# Mutational analysis of a minibinder against a Bacteroidaceae TIR domain

A tyrosine on one of the target's helices stands out at this site, offering both an aromatic face and a hydrogen-bonding hydroxyl. The target is a TIR domain-containing protein from Bacteroidaceae, and the binder is a helical minibinder of 91 residues. All structures and effects described here are computed, not measured experimentally.

Target sequence: MNIFVSYTTKDSEVTLHRLNEISIKLRQIGYVYIDIIHNNSQDKQKRVFEELDNSDVIILIISNNVYNSKWVIKEIERAYKQFTPIVPFTINEIINSKTETLYIKIHSLSEKYKQINHVLSIE

Starting binder: MLTKAEVLEELENKFIEILDSGTDKEKIIEKTLKFASKLTEKVDGETFDDIWVLLSALVNFLFKSKDDDENAKPIPKLKKKFKKAIKVLGQ

Folding the sequences together gives this model.
Amino acid sequence: MNIFVSYTTKDSEVTLHRLNEISIKLRQIGYVYIDIIHNNSQDKQKRVFEELDNSDVIILIISNNVYNSKWVIKEIERAYKQFTPIVPFTINEIINSKTETLYIKIHSLSEKYKQINHVLSIE
Amino acid sequence: MLTKAEVLEELENKFIEILDSGTDKEKIIEKTLKFASKLTEKVDGETFDDIWVLLSALVNFLFKSKDDDENAKPIPKLKKKFKKAIKVLGQ
């Protein structure tokens, strides 16, 4: 499972240290891309969109100022266009939950998203 | 803490406001994220997750509708879709 993590550093709780903890946690269930950790390419924007397009799920770090990040907004728009599930977590939820609980939430919300999209398309 | 029923009522009214005022997809996403980010402190995690899935699916439905038709979908049809989606969430 390819996991793309969408986040903003505009919130003081979203630090490189916390993102590294999140990466270690999520690597137990899939391949993890976090831009500030993994993007060393010369064309950083191209790399971000390539990893997003190859992802099975977007994990959104839902923090107080996430709506102020133009990057997060663009990533969310692209995920909607490709019907990639977006699963929100707070930092505390990711760090404090067991790996199995994270896995169950990712799959449960992804399935519910697909079900509701199907229901909305019938008309 | 808000109950699921209280949040769903607020969301129905706010969602219509978001759709009527939003002229582009990025602004709709911004307003959606703002609503969600403020909700994290007002409800439990299970309620937040249910509201998020509902909101995401409705936003995606709107985006598909705008792509397919230059005319906006009527508000009453969107209210009907909102009620259908709530039933799928498993009362």

That tyrosine is target Y80. In the starting model, binder helix 2 lies along target Y67, I73 and E77. Helix 3 spans target P88, Y80 and Y113, and helix 4 meets target I116 to L120. Each step mutates the current lead, initially the starting binder, and is compared with it.

## 1. Positions 25, 30 and 33

With K to I at position 25, E to W at position 30 and L to V at position 33, predicted affinity goes down. On binder helix 2, I25 gives up the lysine's contact with target E77. W30 meets target N68 instead of Y67 and I73, while V33 stays against target Y67. The binder also repositions, and no single mutation can be blamed. The starting binder remains the lead.

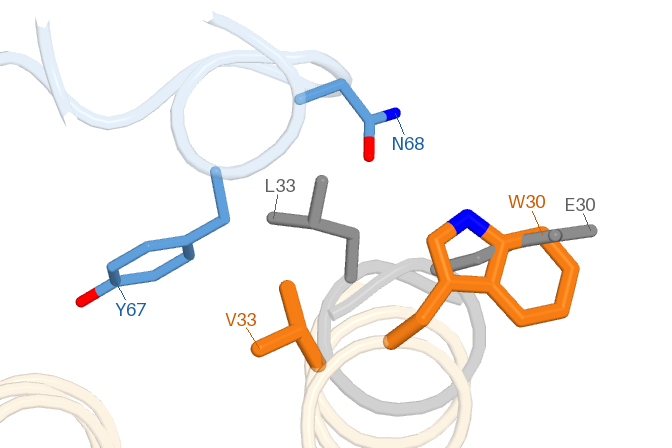
E to W at position 30 and L to V at position 33 near target Y67 and N68, with the old binder overlaid on the new pose (old side chains gray, new ones orange, target residues blue). In every panel, a dashed line is a polar contact in that particular model; the text goes by what most predictions agree on, which may be fewer bonds.

## 2. Position 81

If the binder undergoes K to S at position 81, its complex is predicted to form about as readily. The helix 4 lysine hydrogen-bonds to the backbone of target L120 and I122, whereas serine only grazes L120. Those bonds apparently add little, perhaps because water competes for them. The mutation is not kept.

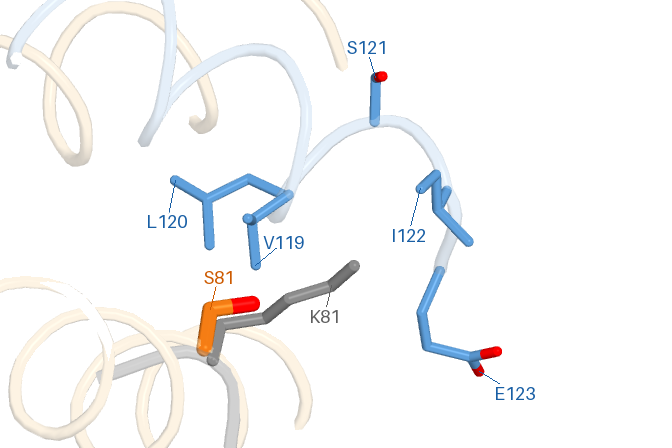
K to S at position 81 beside target V119 through E123.

## 3. Position 56

Under S to N at position 56, modelled binding is better. Both helix 3 residues hydrogen-bond to target Y80, although asparagine drops the contact with target Y113. Binder N60 gains a hydrogen bond to the Y80 backbone, and binder L33 and W52 reach target I76 and I62, respectively. The longer amide may seat the helix better while preserving the polar interaction. This design becomes the current lead.

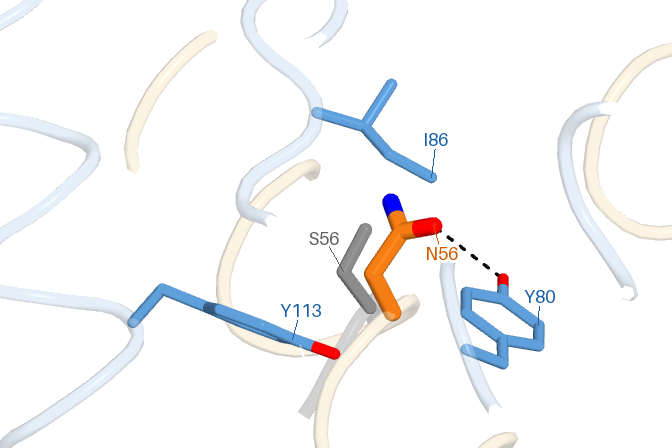
S to N at position 56 with target Y80, I86 and Y113.

## 4. Positions 60, 62 and 70

Here N to S at position 60, L to F at position 62 and E to G at position 70 are examined. Predicted binding is essentially unaffected. On binder helix 3, S60 loses the bond to the target Y80 backbone but retains one to target Y113, which may suffice. Binder positions 62 (helix 3) and 70 (a loop) stay clear of the target. The lead is unchanged.

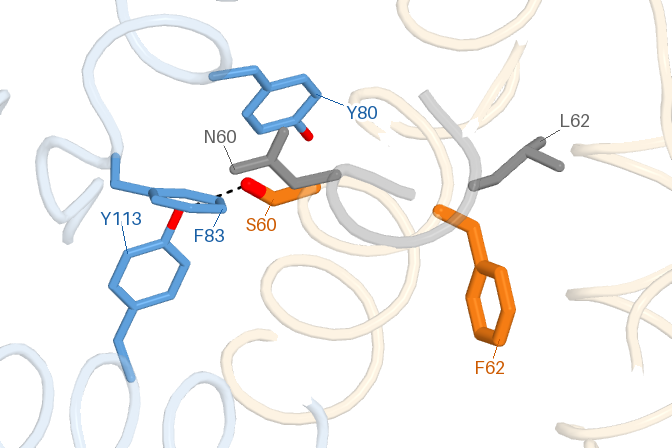
N to S at position 60 and L to F at position 62, with target Y80, F83 and Y113.

## 5. Position 32

Against the current lead, T to S at position 32 likely loses on binding. Neither helix 2 residue holds a stable contact with the target, so direct contacts do not explain the result. Elsewhere, binder N60 loses its bond to the target Y80 backbone. Threonine stays.

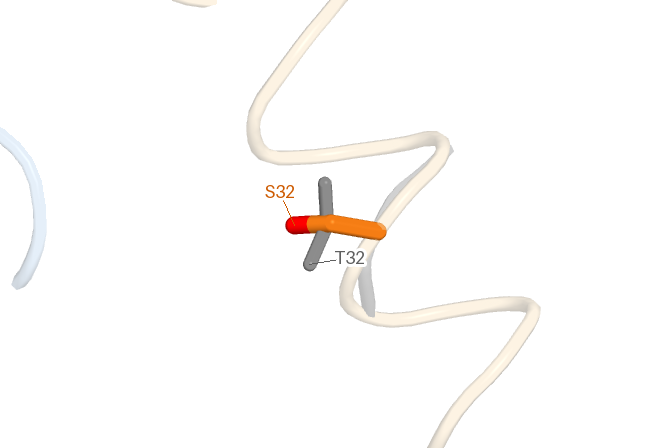
T to S at position 32, with no target residue close enough to draw.

## 6. Position 48

Upon F to H at position 48, the complex is predicted to form far less readily. The helix 3 phenylalanine rests against target I62 and P88. Histidine leaves them, only brushing target T90 and E93, and the binder sits differently. A smaller, polar ring probably cannot hold this hydrophobic patch. The mutation is rejected.

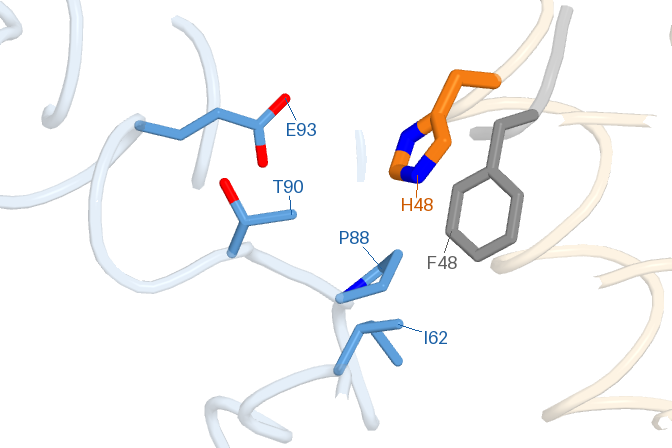
F to H at position 48 with target I62, P88, T90 and E93.

## 7. Position 58

With L to Q at position 58, predicted affinity falls. Both helix 3 residues touch target L120, but a polar amide is probably a poorer partner for that leucine. Binder W52 and V88 also lose contact with target I62 and I116, respectively. Leucine is retained.

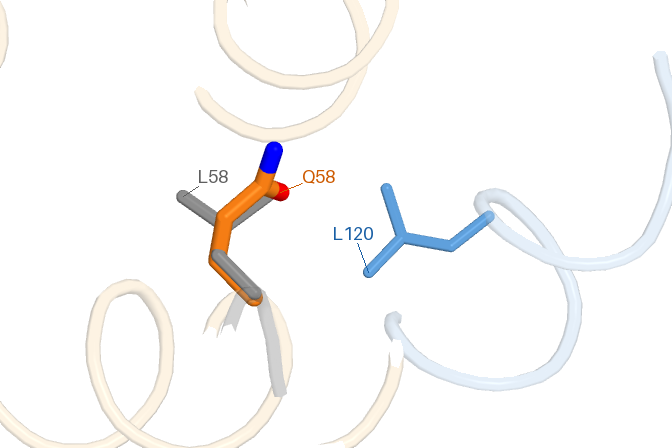
L to Q at position 58 beside target L120.

## 8. Positions 30, 50 and 53

If the binder undergoes E to D at position 30, D to L at position 50 and V to K at position 53, the complex is expected to form far less readily. No reliable bound arrangement emerges, so new contacts are unknown. In the lead, binder E30 touches target Y67 and I73. On helix 3, D50 forms a salt bridge with target K112, and V53 nestles among target L109, K112 and Y113. Removing the acid while placing a positive charge near K112 is plausibly costly, though no mutation is isolated. None is kept.

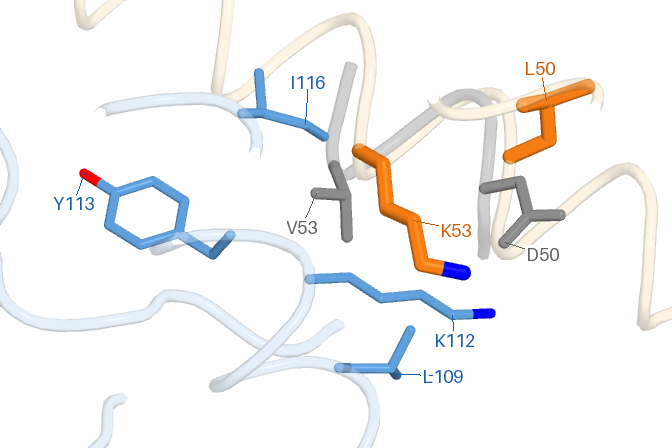
D to L at position 50 and V to K at position 53, with target L109, K112, Y113 and I116.

## 9. Position 25

Under K to L at position 25, modelled binding is worse. Leucine still reaches target E77 from helix 2 but cannot complement its negative charge. That inference also fits the isoleucine of step 1, although the lysine makes no modelled salt bridge. The lead stands.

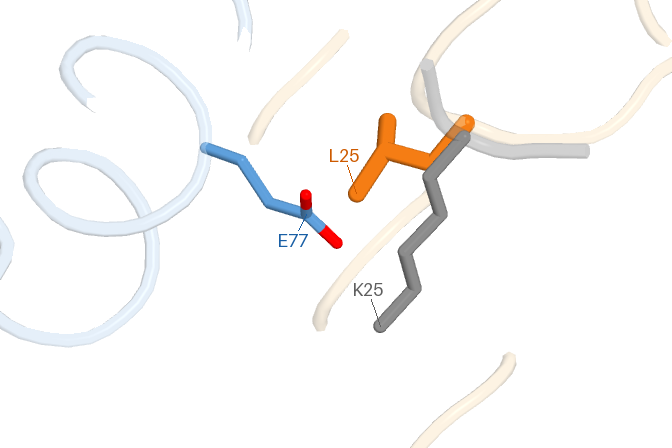
K to L at position 25 beside target E77.

## 10. Positions 29, 37 and 55

Here I to T at position 29, S to I at position 37 and L to N at position 55 are examined. Predicted binding is enhanced. On binder helix 2, T29 retains the contacts with target I73, I76, E77 and Y80, and I37 settles against target I62, which serine only skimmed. On helix 3, N55 comes marginally within reach of Y80.

Binder K38 gains a hydrogen bond to target Y67, while binder E26 moves away from the like-charged target E77. Added hydrophobic contact and reduced repulsion may both help, but credit cannot be divided. All three mutations enter the current lead.

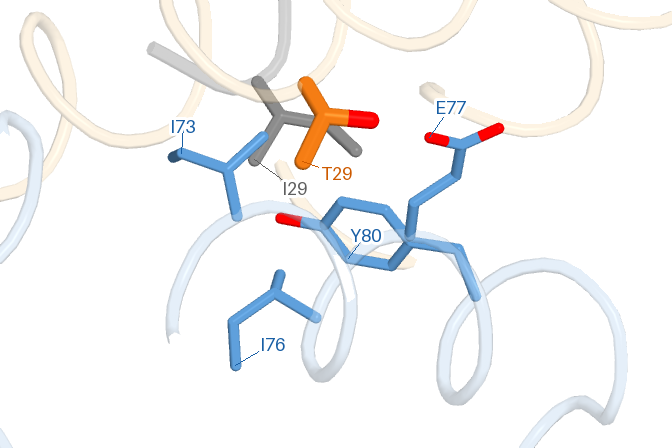
I to T at position 29 with target I73, I76, E77 and Y80.

## 11. Position 57

Against the current lead, A to F at position 57 likely loses on binding. The helix 3 alanine fits against target Y113 and I116, whereas phenylalanine leaves Y113 and extends to V119 and L120. Binder N56 loses its hydrogen bond to target Y80, suggesting that the bulky ring disturbs the helix's fit. Alanine stays.

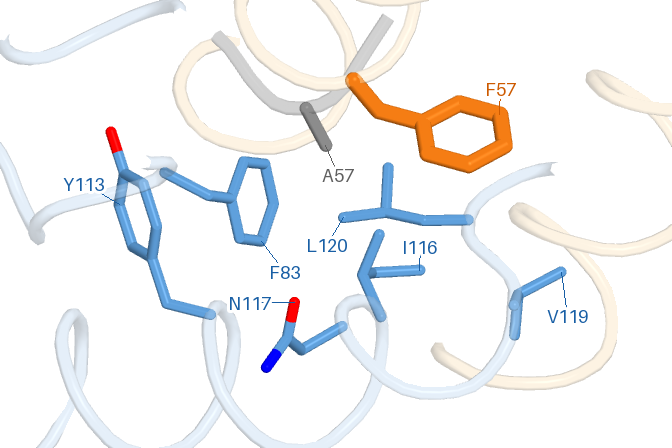
A to F at position 57 with target Y113, I116, V119 and L120.

## 12. Positions 29, 58 and 89

Upon T to I at position 29, L to F at position 58 and L to G at position 89, the complex is predicted to form less readily. Binder I29 and F58 keep their predecessors' partners, but binder E26 again approaches target E77. On helix 4, G89 trades leucine's hydrophobic contact with target I116 for a backbone hydrogen bond to target K112. Either shift could contribute, and the set is discarded.

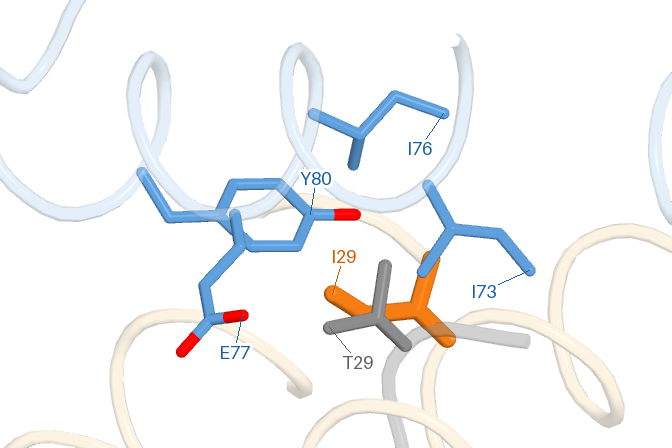
T to I at position 29 with target I73, I76, E77 and Y80.

## 13. Positions 30, 61 and 72

With E to K at position 30, F to H at position 61 and A to E at position 72, predicted affinity drops. Binder K30 adds a hydrogen bond to target N68, and H61 on helix 3 adds one to target N117. Binder loop position 72 remains off the interface. Losses elsewhere, including binder T29's contact with target Y80 and binder K38's bond to target Y67, may outweigh these gains. The lead is unchanged.

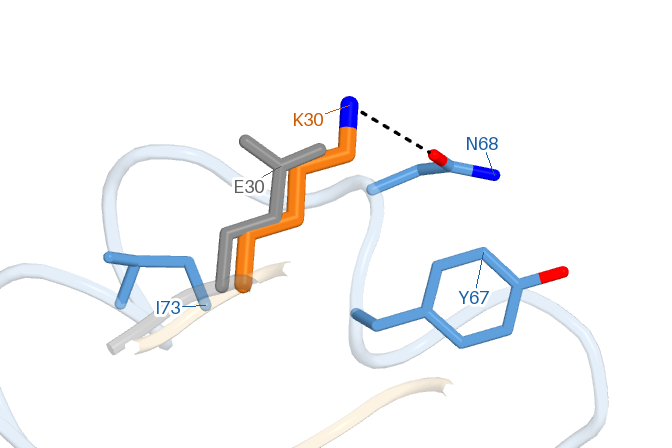
E to K at position 30 with target Y67, N68 and I73.

## 14. Position 32

If the binder undergoes T to M at position 32, the complex is expected to form less readily. Threonine now just grazes target Y80, and methionine makes no lasting contact. Since the smaller serine also scores poorly in step 5, threonine's branched shape may help position helix 2, though the contacts do not establish this. It is retained.

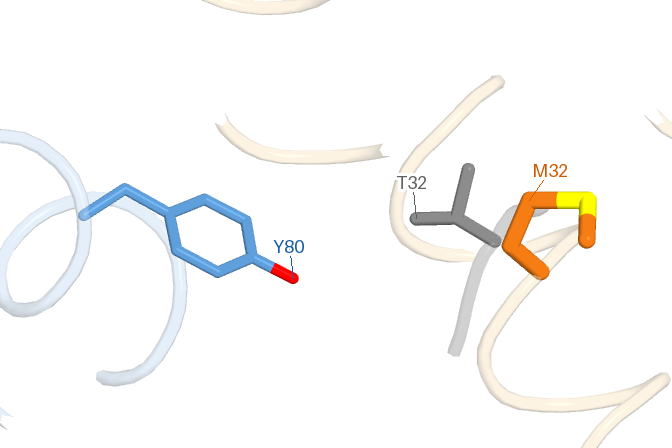
T to M at position 32 near target Y80.

## 15. Position 85

Under A to V at position 85, modelled binding is worse. The helix 4 alanine scarcely reaches target I116, while valine meets both I116 and L120. However, binder N60 and F63 lose contact with target F83 and Y80, respectively. As at position 57, extra bulk may unsettle the wider interface. The mutation is dropped.

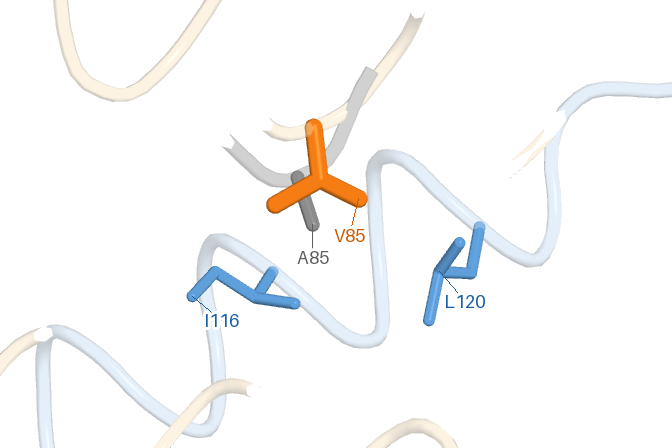
A to V at position 85 with target I116 and L120.

## 16. Positions 33, 34 and 49

Here L to I at position 33, K to Y at position 34 and D to L at position 49 are examined. Predicted binding is greatly diminished. Binder I33 and Y34 stay against target Y67, with I33 adding target I76, and L49 on helix 3 still meets target L109. Binder K38 loses its bond to Y67, but the contacts do not account for so large a decline. None is kept.

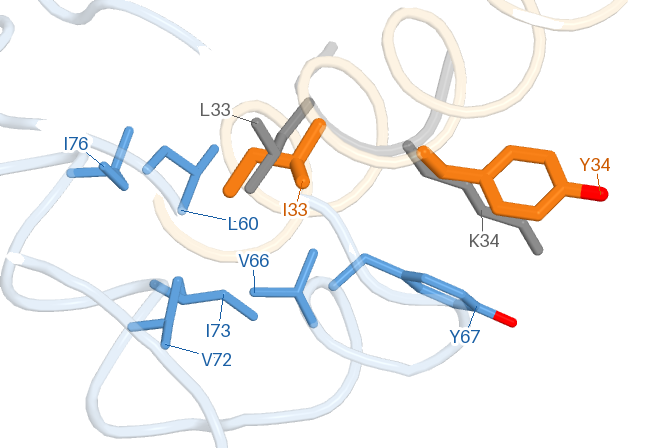
L to I at position 33 and K to Y at position 34, with target V66, Y67, I73 and I76.

## The final design

The best design is the lead from step 10, combining N56 with T29, I37 and N55. It is predicted to bind better than the starting binder, with a confidently modelled interface.

Final binder: MLTKAEVLEELENKFIEILDSGTDKEKITEKTLKFAIKLTEKVDGETFDDIWVLNNALVNFLFKSKDDDENAKPIPKLKKKFKKAIKVLGQ

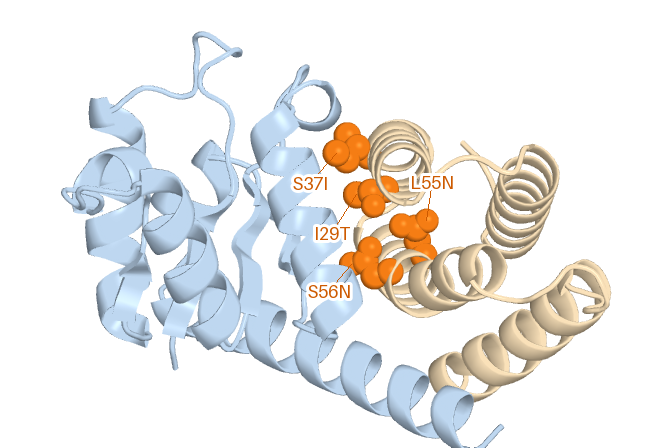
The whole final complex, with the target pale blue, the binder pale orange and side chains that differ from the start as orange spheres.

## What the target wants from a binder

The predictions favor asparagine at binder position 56, hydrogen-bonded to target Y80, and phenylalanine at position 48, against target P88. Binder W52, never varied, covers target L60, I86 and P88. Binder T29, I37 and N55 are favored as a set, with L33, K34 and K38 lining target Y67.

Along the target helix running from L109 to L120, the models favor alanine at binder positions 57 and 85 and leucine at 58. Results from combined mutations also support keeping the acidic binder D50 opposite target K112 and the hydrophobic V53 and L89. Binder K25 and T32 fare better than their tested replacements despite little final contact, whereas position 81 and, in combination, position 60 tolerate serine.

The predictions disfavor polar substitutions at binder positions 48 and 58, added bulk at 57 and 85, and probably positive charge facing target K112. New local contacts do not by themselves improve predicted binding, and they often come with losses around target Y67 and Y80.